Side-chain replacements in a minibinder against a tissue inhibitor of metalloproteinase

The target is a tissue inhibitor of metalloproteinase from Cryptosporangium.

Target sequence: MTALALLAASALPAHACDCVPLTPREAAAEASVVFVGTPTQRLGQPDEGSPDPVTYRFSVERVLKGEAGPTLSVSTNNSGDACGVDFRIGDRYEVYALDADGTPFATRCGGTHRIF

Starting binder sequence: GRIRRSKNVVLLEVDYRDLKGKRRIVQAQVPLSAKPKAAIAVVKRALIAHVKKYGDKEFFEELAKKLLGLLAKAKKIDPDEVKREVKRIKAEL

Folding the sequences together gives this model.
Amino acid sequence: MTALALLAASALPAHACDCVPLTPREAAAEASVVFVGTPTQRLGQPDEGSPDPVTYRFSVERVLKGEAGPTLSVSTNNSGDACGVDFRIGDRYEVYALDADGTPFATRCGGTHRIF
Amino acid sequence: GRIRRSKNVVLLEVDYRDLKGKRRIVQAQVPLSAKPKAAIAVVKRALIAHVKKYGDKEFFEELAKKLLGLLAKAKKIDPDEVKREVKRIKAEL
């Protein structure tokens, strides 16, 4: 019976981040750089519980839009409720980053997603 | 508050401390092409989503004023329209 699996899915916590829906084309258009890569290092530690941005160093596998070298540092807020992306070291992502004041910046609303 | 600008969007951020002293950020991502009413609606939705999570009405008016103030700076929206929307958001609570 699927009821137990449905209950587990319904128990997932809601985020306070509300996203304007974007098509993949719109997400790519808004991003300054789009790439496939793997975060290899989480740089800096915000104060415990702080939503302040954290930076991830990525190993860049492929650039789909814009420019990046073999590595790229991408910042994101340190909380999903602040629309941050929960990058997991070692997982592979298609990253959509805005150029916010000269810094690649990813949000939960920008199209960034894990790929397998 | 902070305004982060990119080519096609602005990110409006207000940080605050909740009643338990925990730091939080409310963020709204607003397309630069959005007309004033659509831009205000994005900010309103972001605020409502934040409040549904935390349920703390004491911060609604303050956060609404700050977020809509940032929006007005970012998109040159009429201050009187901002005041009206703050009142509508407060009345919806």

All structures and binding changes described here are computational predictions, with no laboratory measurement behind them.

(1) V9A scores above the starting design and becomes the baseline. In the binder's second strand, Val9 rests against target Glu30 and Leu98, whereas Ala9 keeps only Glu30. The binder shifts, and its Ile25 gains a backbone hydrogen bond to target Ala16. The smaller side chain may permit a better fit along the binder's third strand.

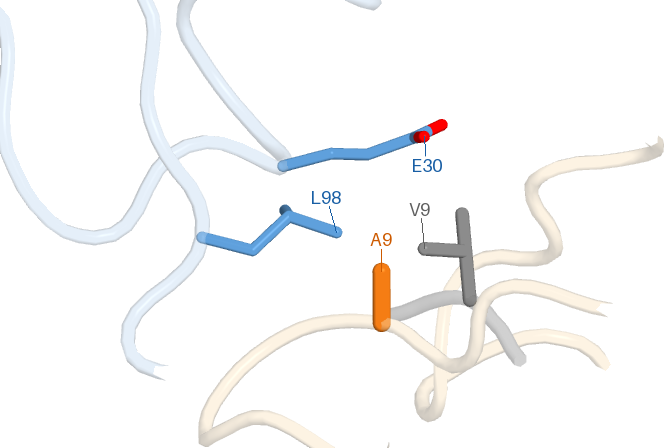
V9A beside target Glu30 and Leu98, with the old side chain gray, the new one orange and target residues blue. Dashes in these pictures mark polar contacts in a single prediction; the discussion ignores those that don't recur across predictions.

(2) R24K is predicted to weaken binding and is dropped. Arg24, in the binder's third strand, grazes target His15 and Ala16, while lysine makes no lasting contact. Neighboring Ile25 loses its backbone hydrogen bonds to target Ala16 and Asp18, suggesting that positive charge alone cannot keep this strand seated.

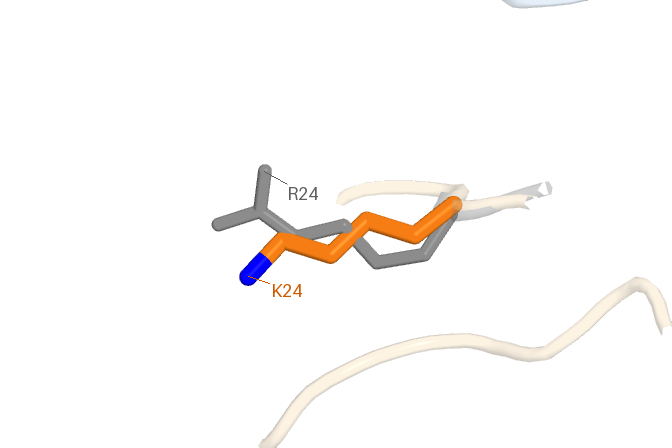
R24K, with the old binder superimposed on the new pose and no target residue close enough to draw.

(3) N8D + R24K scores far below the baseline. In a binder loop, Asp8 gives up asparagine's hydrogen bond to the backbone of target Ala31 and forms a salt bridge with target Lys65. Binder Ile25 again loses its backbone bonds. The drop exceeds that of R24K alone, so aspartate probably adds a penalty, perhaps by pressing a negative charge against target Glu30.

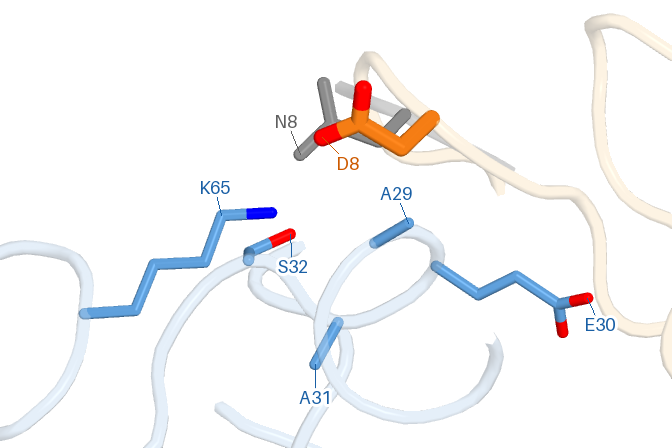
N8D near target Glu30, Ala31 and Lys65.

(4) K53I is predicted to diminish binding and is set aside. Both side chains at this position in the binder's first helix only brush target His15, Cys17 and Asp18, but binder Ile25 loses its backbone bond to target Ala16. Lysine's charge may suit the nearby acid better, though the direct contacts explain little.

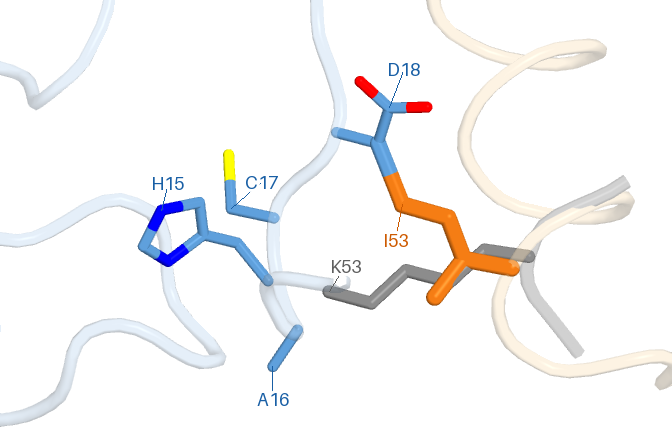
K53I near target His15, Cys17 and Asp18, with the old binder superimposed on the new pose.

(5) I48V + Y54Q is predicted to strengthen binding, and both replacements enter the baseline. Both lie in the binder's first helix, where position 48 has no stable target contact before or after. Tyr54 leans on target Asp18, whereas Gln54 hydrogen-bonds to it. An amide is a plausible partner for this acid, but neither replacement is tested alone.

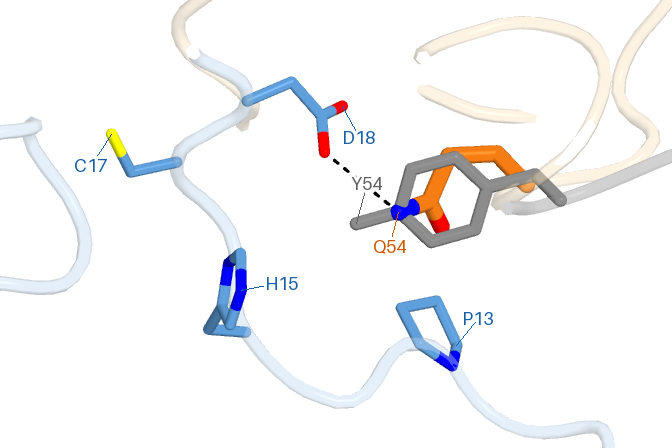
Y54Q near target His15, Cys17 and Asp18.

(6) K7P scores level with the baseline and is not kept. Lys7, in a binder loop, skims target Ser32, and proline skims both Ser32 and Asp99. Such marginal contact may explain why losing a charge and stiffening the loop matter so little.

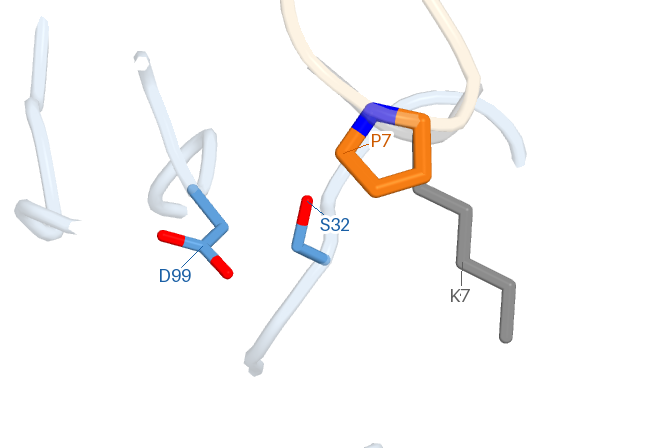
K7P near target Ser32 and Asp99.

(7) I25L leaves predicted binding essentially unchanged, and isoleucine stays. In the binder's third strand, leucine preserves the backbone bonds to target Ala16 and Asp18 and the packing against Ala82, but loses Cys83. Strand pairing appears to matter more here than the branching of the hydrophobic side chain.

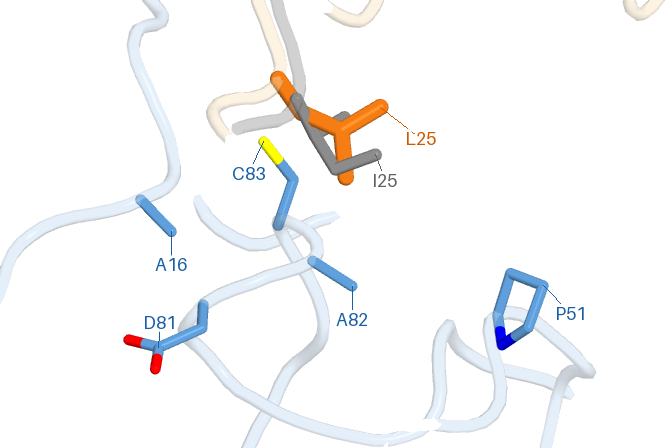
I25L among target Ala16, Pro51, Ala82 and Cys83.

(8) L11Y + K20L scores far below the baseline, and the variant cannot be reliably placed on the target. In the baseline, Leu11 of the binder's second strand sits against target Phe105 and Thr107, while loop residue Lys20 makes no persistent contact. Tyrosine may be too bulky for this patch, although the two effects cannot be separated.

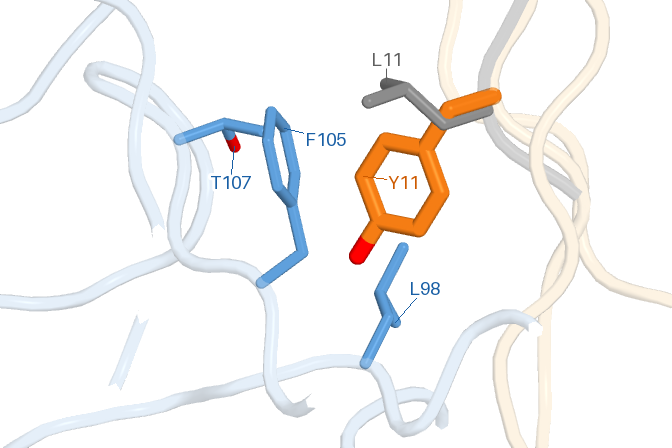
L11Y near target Leu98, Phe105 and Thr107, with the variant superimposed on the earlier pose.

(9) R24Y is predicted to boost binding and joins the baseline. By this stage binder Arg24 hydrogen-bonds to the backbone of target His15 and lies against Ala16. Tyrosine keeps only the Ala16 contact, but binder Arg23 gains a backbone bond to Ala16, and both Arg23 and Ile25 now pack against His15. A flat group, which arginine and tyrosine have and lysine lacks, may help seat the third strand.

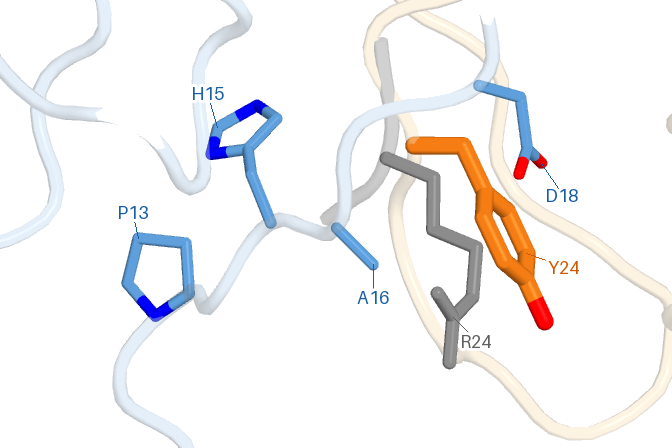
R24Y beside target His15 and Ala16.

(10) Q29K is predicted to weaken binding sharply and is discarded. Gln29, in the binder's third strand, hydrogen-bonds to target Glu30 and rests on Leu98; with lysine, no dependable binding arrangement emerges. Although Glu30 is acidic, a charged group may be poorly accommodated beside hydrophobic Leu98.

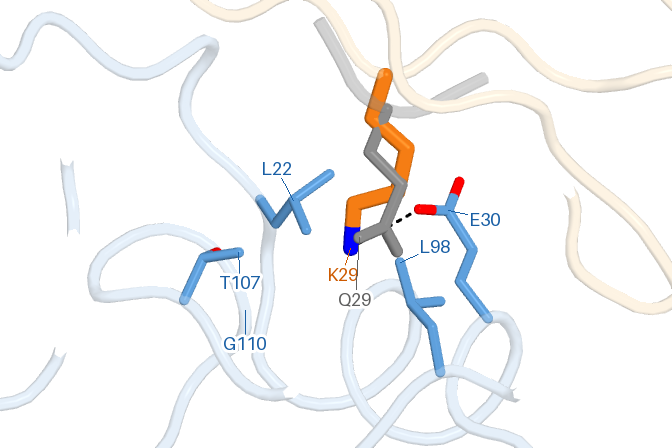
Q29K among target Leu22, Glu30, Leu98 and Thr107.

(11) A49T makes no appreciable difference to predicted binding, so the baseline stands. Ala49, in the binder's first helix, lies just within reach of target Val20, and threonine lightly touches Cys19 as well. Neither packs firmly, which probably accounts for the tolerance.

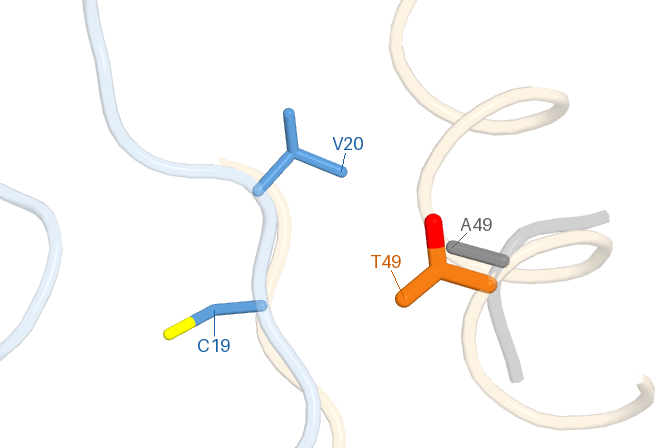
A49T near target Cys19 and Val20.

(12) R5I scores about the same as the baseline and is not adopted. In the binder's first strand, arginine grazes target Asp99 and Ala100, and isoleucine only Ala100. Arginine forms no salt bridge here, so there is apparently little to lose.

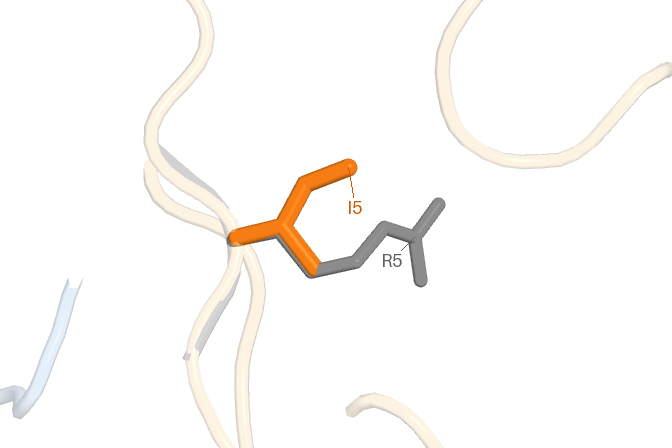
R5I, with no target residue close enough to draw.

(13) D15K + Q27F is predicted to diminish binding greatly, and neither replacement is retained. In the binder's second strand, Asp15 hydrogen-bonds to target His15, whereas Lys15 merely brushes Pro51. In the third strand, Phe27 keeps glutamine's backbone bond to target Asp18 and its packing against Cys83 and Thr107. The lost histidine bond is a possible cause, but a cost from the bulkier ring cannot be excluded.

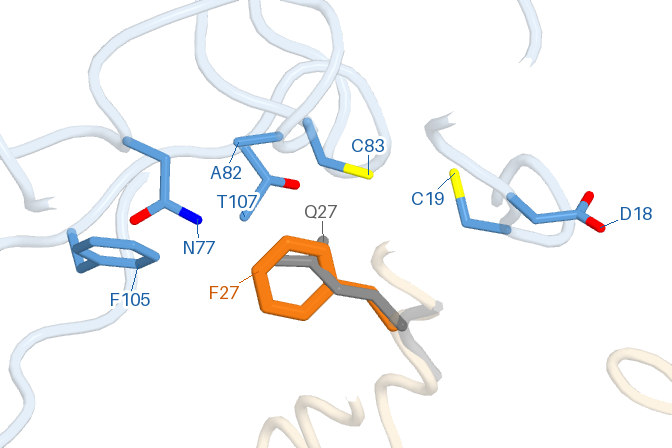
Q27F among target Asp18, Cys83, Phe105 and Thr107.

(14) Q29Y scores below the baseline, so glutamine remains. Tyrosine packs against target Leu22, Leu98, Thr107 and Gly110 and hydrogen-bonds to Thr107. However, glutamine's bond to target Glu30 disappears, and binder Leu11 exchanges target Thr107 for Leu98. Together with Q29K, this suggests that a compact, neutral partner for Glu30 is worth more than broader packing.

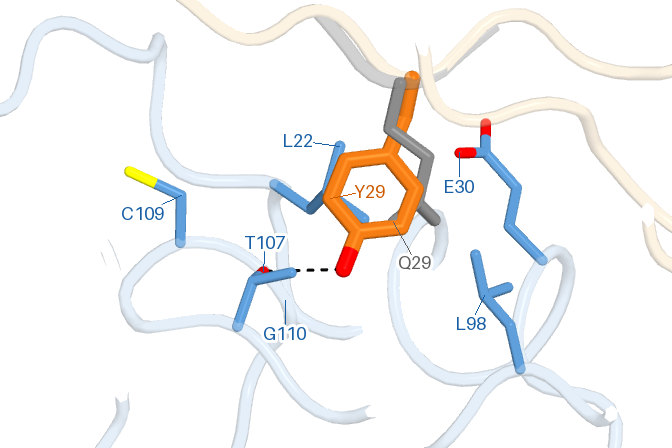
Q29Y among target Leu22, Glu30, Leu98, Thr107 and Gly110.

(15) L11P is predicted to weaken binding severely and is rejected. Binder Leu11 covers target Phe105 and Thr107, whereas the proline variant has no credible placement. Proline lacks leucine's reach and its backbone NH, so it may both abandon this patch and distort the second strand.

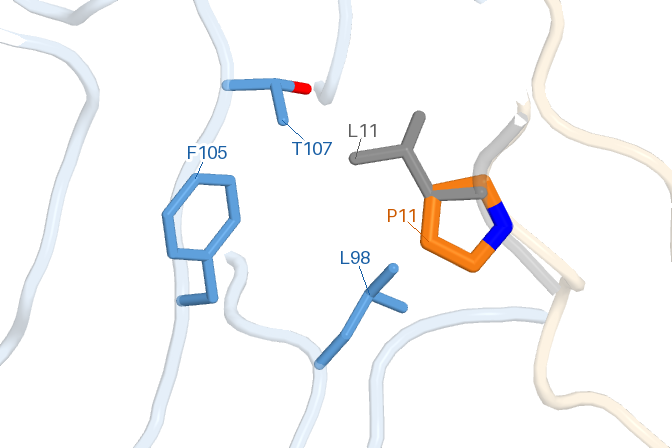
L11P near target Leu98, Phe105 and Thr107, with the variant superimposed on the earlier pose.

(16) N8Y + L11Y falls far below the baseline and again yields no reliable complex. It removes binder Asn8, which touches target Glu30 and bonds to the Ala31 backbone, along with Leu11, the partner of target Phe105 and Thr107. Both variants containing Tyr11 fare badly, which casts suspicion on that ring, but it is never tested alone.

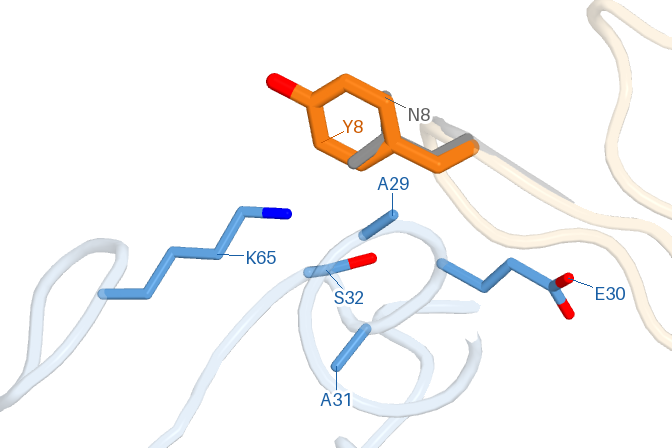
N8Y near target Glu30, Ala31 and Lys65, with the variant superimposed on the earlier pose.

The best design is variant 9, which carries V9A + R24Y + I48V + Y54Q. It scores far above the starting design, and its interface is modelled with confidence.

Final binder sequence: GRIRRSKNAVLLEVDYRDLKGKRYIVQAQVPLSAKPKAAIAVVKRALVAHVKKQGDKEFFEELAKKLLGLLAKAKKIDPDEVKREVKRIKAEL

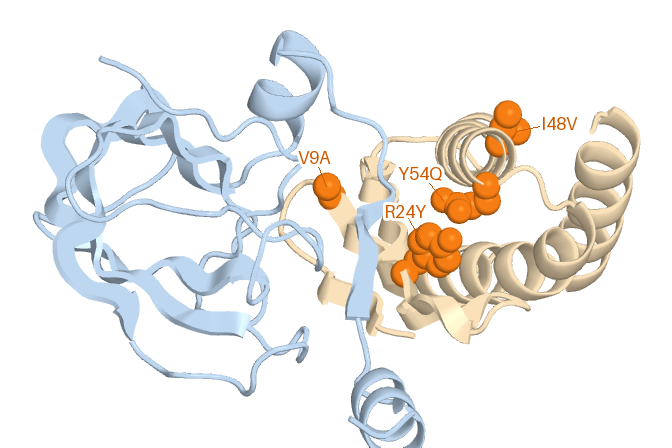
The final complex, with the target pale blue, the binder pale orange and side chains that differ from the start shown as orange spheres.

The predictions favor a binder whose third strand pairs with the backbone of target Ala16 and Asp18 through positions 23, 25 and 27. Tyrosine suits binder position 24, and either isoleucine or leucine serves at 25. Around target Glu30, they favor compact, neutral residues: asparagine at 8, alanine at 9 and glutamine at 29. Leucine is preferred at 11, against target Phe105 and Thr107. Polar partners also appear useful, with binder Asp15 bonding to target His15, and binder His50 and Lys53 engaging target Asp18 in the final model.

Binder positions 5, 7 and 49 tolerate the replacements tried. The predictions argue against lysine at 24, lysine or tyrosine at 29, proline at 11, isoleucine at 53 and probably aspartate at 8. Tyrosine at 8 or 11 and the pairing of Lys15 with Phe27 also warrant caution, although that evidence comes only from combined replacements.